A binder for this site has to meet two kinds of chemistry at once. The target presents a greasy patch on its helices, centred on F12 and L13, with W81 and I85 further along. Around it lie charged and polar groups: acidic D5, E16, D18, D24 and D76, and basic R11 and R77. Apolar side chains must cover the first without burying the second unpaired.

The target is a DUF1871 family protein from Streptomyces sp. TRM68367, and the binder is a nanobody. Every structure and every binding outcome here is computed; none is measured. Residues are numbered sequentially along each chain as shown.

Target sequence: MQPVDVHSNLRFLLNEWDPVGVADTVQDEYDCLIDPLLTRLRAGAGRAAIGEFLGSELEDHFALDPQPQEVDQLADRLVAWWSTIGAA
Starting nanobody sequence: QVQLQESGGGLVQAGGSLRLSCAASGNTDSIRSYGWYRQAPGKEREFVAGIVRGNTYYADSVKGRFTISRDNAKNTVYLQMNSLKPEDTAVYYCAAFPRFSPDYYWGQGTQVTVSS

Co-folded model of the target and the binder:
């Protein structure tokens, strides 16, 4: 297992996603998602489980109305990313 | 729809510098972020640096030595690599991330070789 700096990469991807719309001014808004996402990805979570987590966090933690398309796009991207870097 | 072309790779002595460029063409209006990744032979592709608008992100192994930047007028992203080490030897790939699509685009890569 070669988890070389996946934390920084995931922070980048979350700020690219930026559902709150604050990435231009802060870089750590989504840091609370990093460890839970990595835990799920390391456990082999697929798109559906990642999407459920993201939707729940958008609603409960960020007080947003999660849009399914937006959640599914990031979930797909994260699963593909995890597979691309060979961590899975 | 989006084509990425890396350039600027080559052979350099340890301690030296290189500047990589990534020129984006095609339907670039939806691209708001770019990343640099690298892959050494027999290893997995790893994150190097990313830029979202003007905010920059770095892997710990390159922080303080590498700088990502972009020129919006030229649709070009740069990676300035200073204080190069043999461990930086890899093919460097540019990636572009469209905002409203699960797709993302990769360039063909440029080889960077750092000799000791």

In the starting model, binder F97 (CDR3) and Y57 and V52 (CDR2) cover target F12, joined by framework F47. Binder R32 (CDR1) pairs with target D18, and R53 (CDR2) with D24. Backbone hydrogen bonds from T56, Y58, D60, P98, F100 and S101 help hold the loops in place. This design is the first baseline.

### Variant 1: Y104L

Y104L replaces a CDR3 tyrosine with leucine. Predicted affinity is higher, and the variant becomes the baseline. The tyrosine only grazes target R77 and W81; the leucine keeps a light touch on R77. Elsewhere, binder R32 now rests against E16, N55 hydrogen-bonds to D24, and W106 meets T84. A smaller, fully apolar side chain may suit this edge better, though the direct contacts alone don't show why.

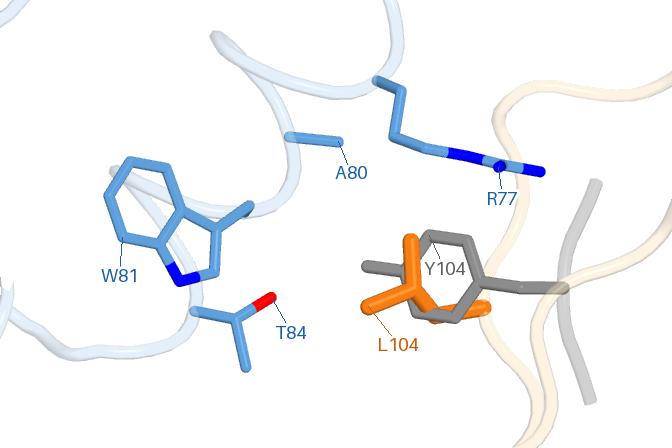
Close-up of Y104L, old side chain gray and new one orange, with target residues R77, A80, W81 and T84 in blue. In every panel, a dashed line is a polar contact in that particular model; the description keeps to bonds found in a majority of the models.

### Variant 2: S33P

S33P puts proline into CDR1. The variant is predicted to bind far worse, so the baseline stands. S33 sits against target F12 and E16, and with proline the model finds no dependable placement for the binder. Proline's ring restricts the backbone, which probably disturbs the shape of the loop.

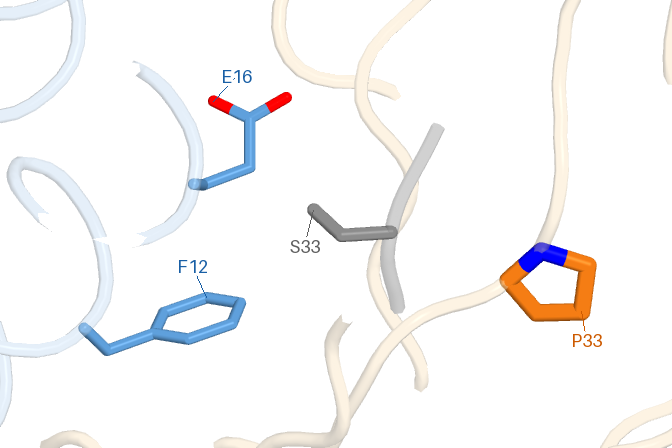
Close-up of S33P, laid onto the earlier design's pose, with target residues F12 and E16.

### Variant 3: G50W

G50W exchanges a CDR2 glycine for tryptophan. A large predicted loss follows, and the baseline is unchanged. G50 has no side chain and just brushes target F12. The tryptophan version has no trustworthy pose, so its contacts can't be read. The likely problem is size: a large ring system is added where there was only hydrogen.

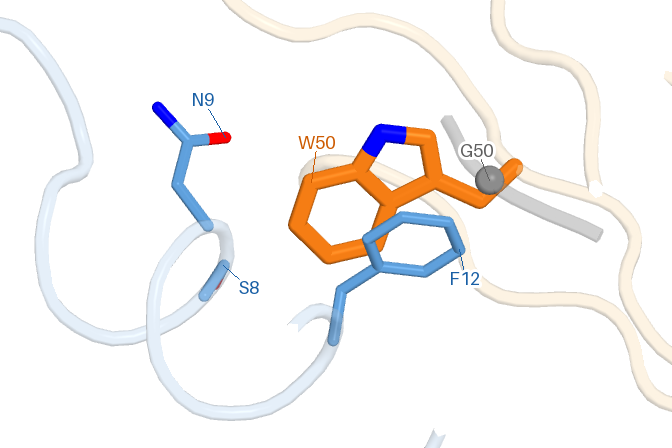
Close-up of G50W, with target residues S8, N9 and F12.

### Variant 4: G50M and Y57L

G50M and Y57L both fall in CDR2. Together they make a far poorer predicted binder, and the baseline stays. The first again adds bulk beside target F12. The second removes an aromatic ring that lies across F12, N15 and Q27. Again the model settles on no reliable pose. Either mutation could be responsible, and this pair can't separate them.

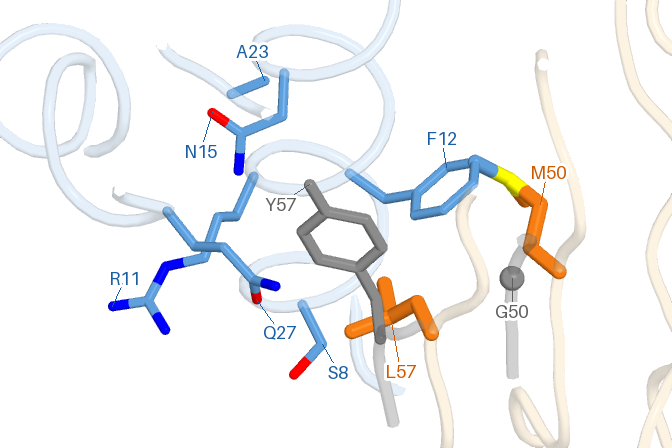
Close-up of G50M and Y57L, with target residues S8, R11, F12, N15, A23 and Q27.

### Variant 5: N55L and P98K

N55L changes CDR2 and P98K changes CDR3. Predicted affinity is essentially unchanged, and the baseline is kept. N55 hydrogen-bonds to target D24; L55 gives that up and lies against D24, T25 and Q27 instead. At 98, the backbone hydrogen bond to R77 survives, as it doesn't rely on the side chain. Lost and gained contacts may roughly cancel, but the separate effects are unknown.

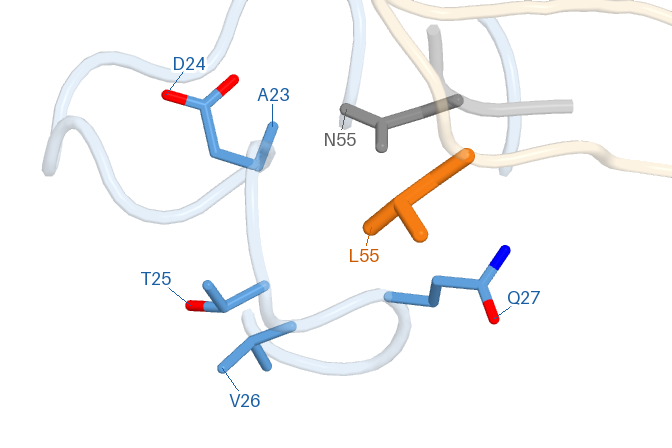
Close-up of N55L, with target residues A23, D24, T25, V26 and Q27.

### Variant 6: P102A

P102A trims a CDR3 proline to alanine. The model sees no real difference in binding, so the baseline remains. Both side chains rest against target D76 and R77. The neighbouring R99 loses its backbone hydrogen bond to Q73, and binder E46 comes near D5, which is also acidic. Keeping the main contact with a small side chain may be why little changes.

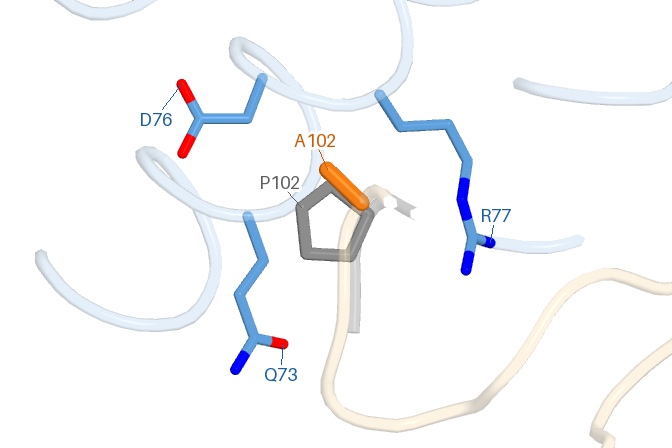
Close-up of P102A, with target residues Q73, D76 and R77.

### Variant 7: A59S and F97L

A59S alters CDR2 and F97L alters CDR3. The pair is a better predicted binder and becomes the baseline. S59 stays against target D5, now with a polar hydroxyl beside the acid. L97 still covers F12 and R77, touching E16 where F97 touched L13. Leucine is smaller than phenylalanine but still apolar, which plausibly suits F12. The gain belongs to the pair; neither mutation is tested alone.

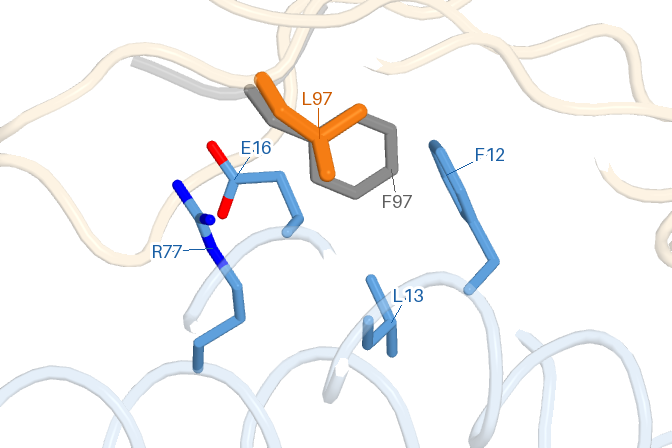
Close-up of F97L, with target residues F12, L13, E16 and R77.

### Variant 8: S59N

S59N enlarges the new CDR2 serine to asparagine. Predicted affinity holds level, and the baseline keeps serine. S59 sits against target D5, whereas N59 makes only light contact with D5 and S8. Both side chains are polar and uncharged, which may explain why the looser contact costs so little.

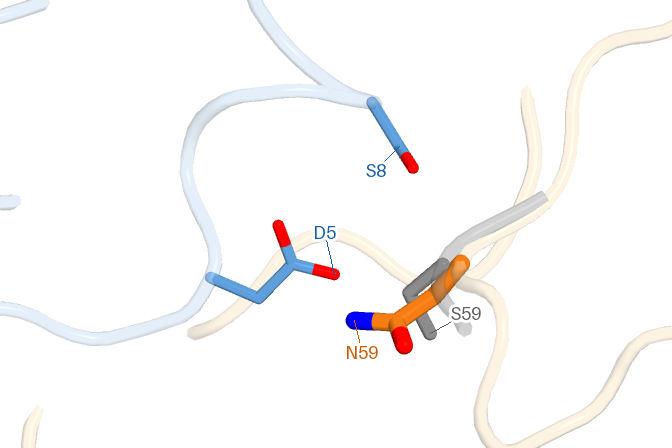
Close-up of S59N, with target residues D5 and S8.

### Variant 9: G50Y

G50Y places tyrosine at the CDR2 glycine. It is expected to reduce affinity greatly, and the baseline stays put. The glycine merely skims target F12; with tyrosine, no pose can be trusted. As with tryptophan, the added bulk is the likeliest cause, and tyrosine's hydroxyl brings no visible rescue.

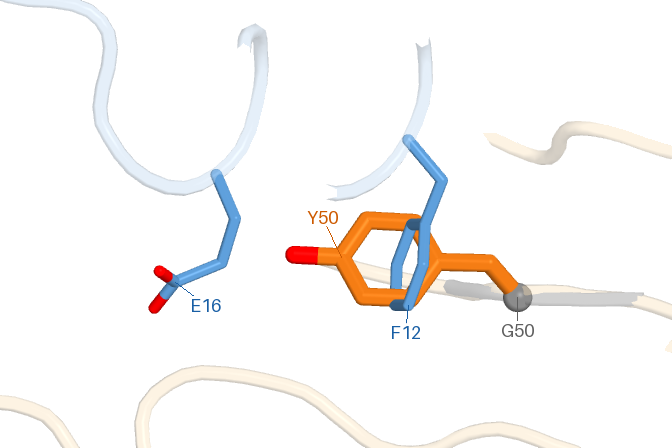
Close-up of G50Y, laid onto the earlier design's pose, with target residues F12 and E16.

### Variant 10: Y34N

Y34N swaps a CDR1 tyrosine for asparagine. Predicted binding barely moves, and the baseline is retained. Both side chains have only marginal contact with target F12. Elsewhere, binder R53 gains a salt bridge with D18, yet no overall benefit appears. A residue this far out probably has little direct influence.

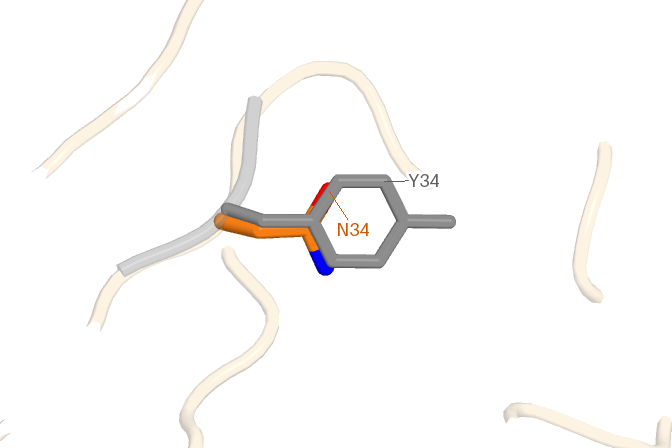
Close-up of Y34N, where no target residue is close enough to be drawn.

### Variant 11: F100L

F100L replaces a CDR3 phenylalanine with leucine. The two versions are predicted to bind about equally well, so the baseline is not replaced. Before and after, the side chain has just a faint contact with target Q73. Losing the aromatic ring seems to matter little where it has no close partner.

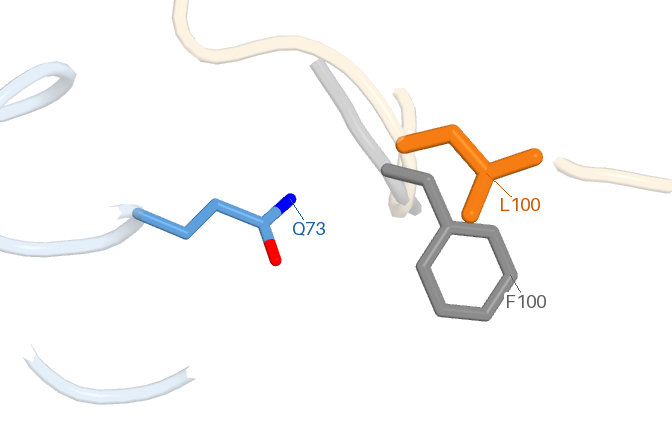
Close-up of F100L, with target residue Q73.

### Variant 12: P102L

P102L gives CDR3 a longer apolar side chain. The variant is a poorer predicted binder, and the baseline keeps proline. P102 lies against target D76 and R77; L102 meets Q73 and D76 and loses R77. Binder N55 gains contact with D24, but this doesn't make up the difference. A bulkier greasy group is probably a poor match for such a polar patch.

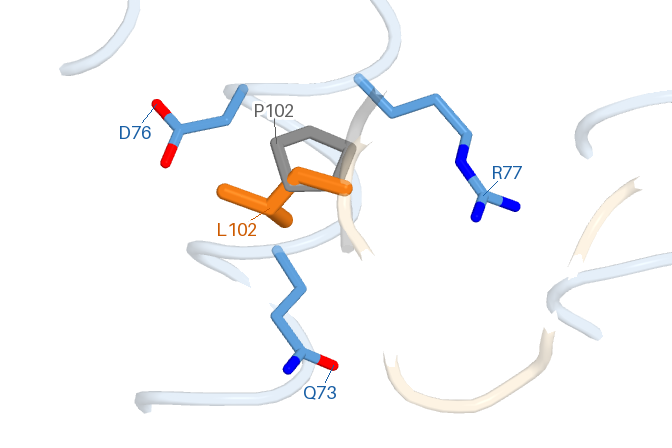
Close-up of P102L, with target residues Q73, D76 and R77.

### Variant 13: R32K

R32K exchanges one basic CDR1 residue for another. Predicted affinity stays about the same, and the baseline remains in place. Both side chains hydrogen-bond to the backbone of target E16. The arginine also forms a salt bridge with E16, while the lysine simply lies against it. The retained positive charge beside an acid likely accounts for the tolerance.

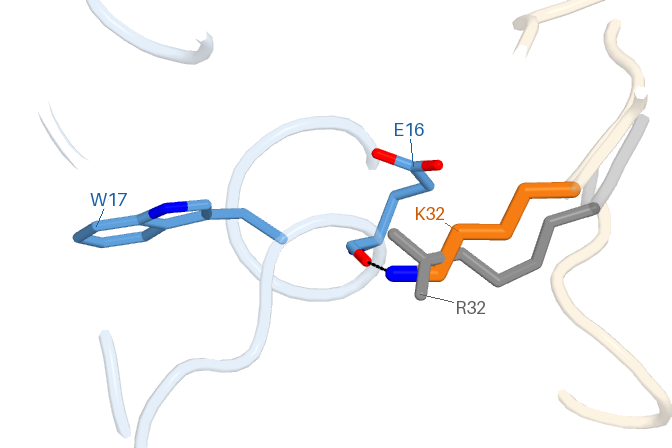
Close-up of R32K, with target residues E16 and W17.

### Variant 14: P98V

P98V replaces a CDR3 proline with valine. It is expected to enhance affinity and becomes the baseline. The one listed contact, a backbone hydrogen bond to target R77, is the same before and after. The contacts therefore leave the predicted gain unexplained.

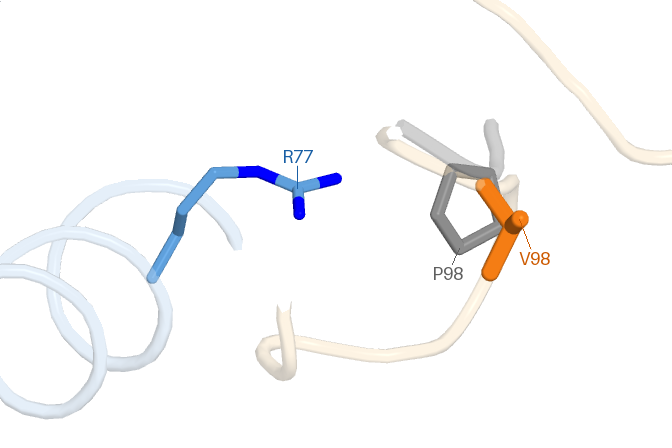
Close-up of P98V, with target residue R77.

### Variant 15: P102V

P102V tries a branched apolar side chain at this CDR3 position. Predicted affinity is lower, and the baseline is unchanged. The proline touches target D76 and R77, but the valine reaches only D76. As with leucine, lost contact with R77 and extra greasy bulk beside charged groups offer a plausible reason.

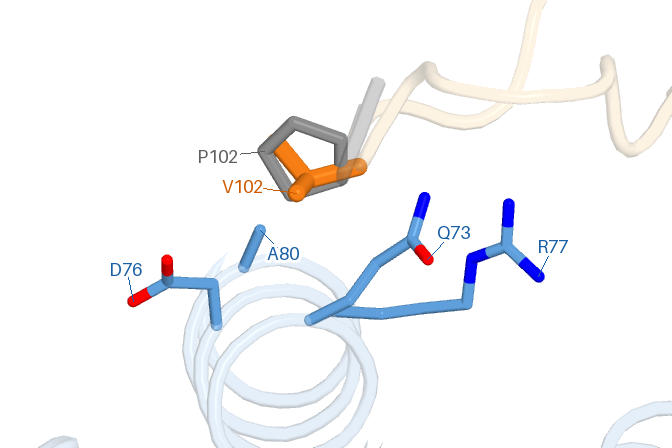
Close-up of P102V, with target residues Q73, D76, R77 and A80.

### Variant 16: S33A

S33A removes the hydroxyl from a CDR1 serine. The result is a predicted gain, and the variant becomes the baseline. Position 33 rests against target F12 both before and after, while binder Y37 loses its contact with I85. A small apolar side chain probably suits the aromatic ring of F12 better than a polar one.

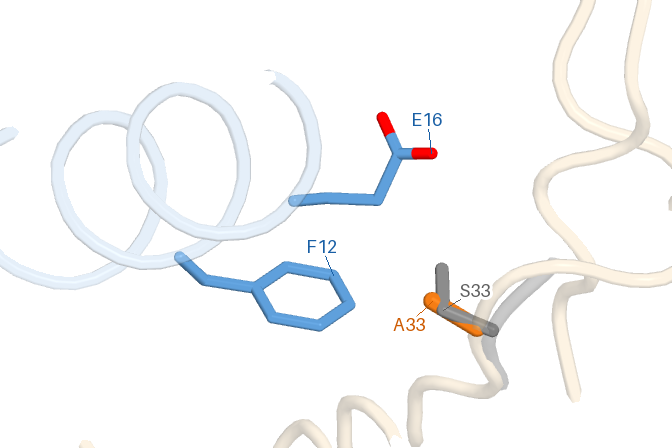
Close-up of S33A, with target residues F12 and E16.

### The best design and what this target wants

The last baseline is the best design overall, carrying S33A, A59S, F97L, P98V and Y104L. It is predicted to bind far better than the start, though the modelled interface is only moderately certain.

Final nanobody sequence: QVQLQESGGGLVQAGGSLRLSCAASGNTDSIRAYGWYRQAPGKEREFVAGIVRGNTYYSDSVKGRFTISRDNAKNTVYLQMNSLKPEDTAVYYCAALVRFSPDLYWGQGTQVTVSS

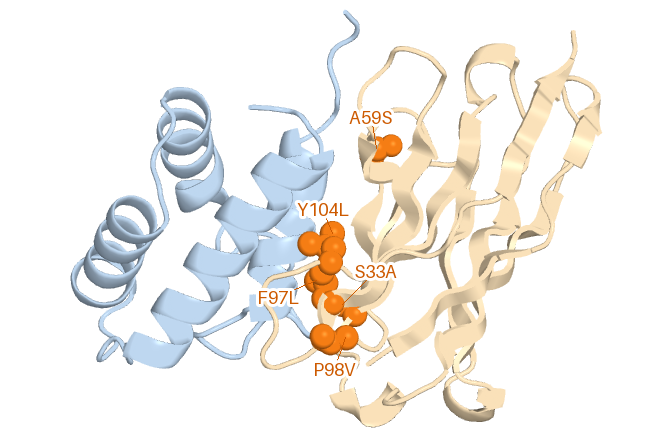
The whole final complex, target pale blue and binder pale orange, with the side chains that differ from the start as orange spheres.

The predictions favor apolar cover over target F12. Binder V52, Y57, F47 and position 97 supply it, with leucine at 97 favored only as part of a pair. Position 33 wants something small and apolar: alanine is preferred to serine, and proline is strongly disfavored. Position 50 should stay glycine, since every larger residue tried there goes with a large predicted loss, one of them alongside Y57L.

Around that core, charge and polarity matter. Position 32 needs a basic side chain near E16, and arginine or lysine will do. R53 pairs with D24 and N55 hydrogen-bonds to it; R53 is untested, and N55 was changed only in a pair. Near D5, serine or asparagine serves at 59, and added acidic groups are best avoided.

Along D76 and R77, position 102 favors proline or alanine over bulkier leucine or valine. Valine is preferred at 98, where the backbone makes the contact, and leucine at 104, close to W81. Positions 34 and 100 appear to tolerate change.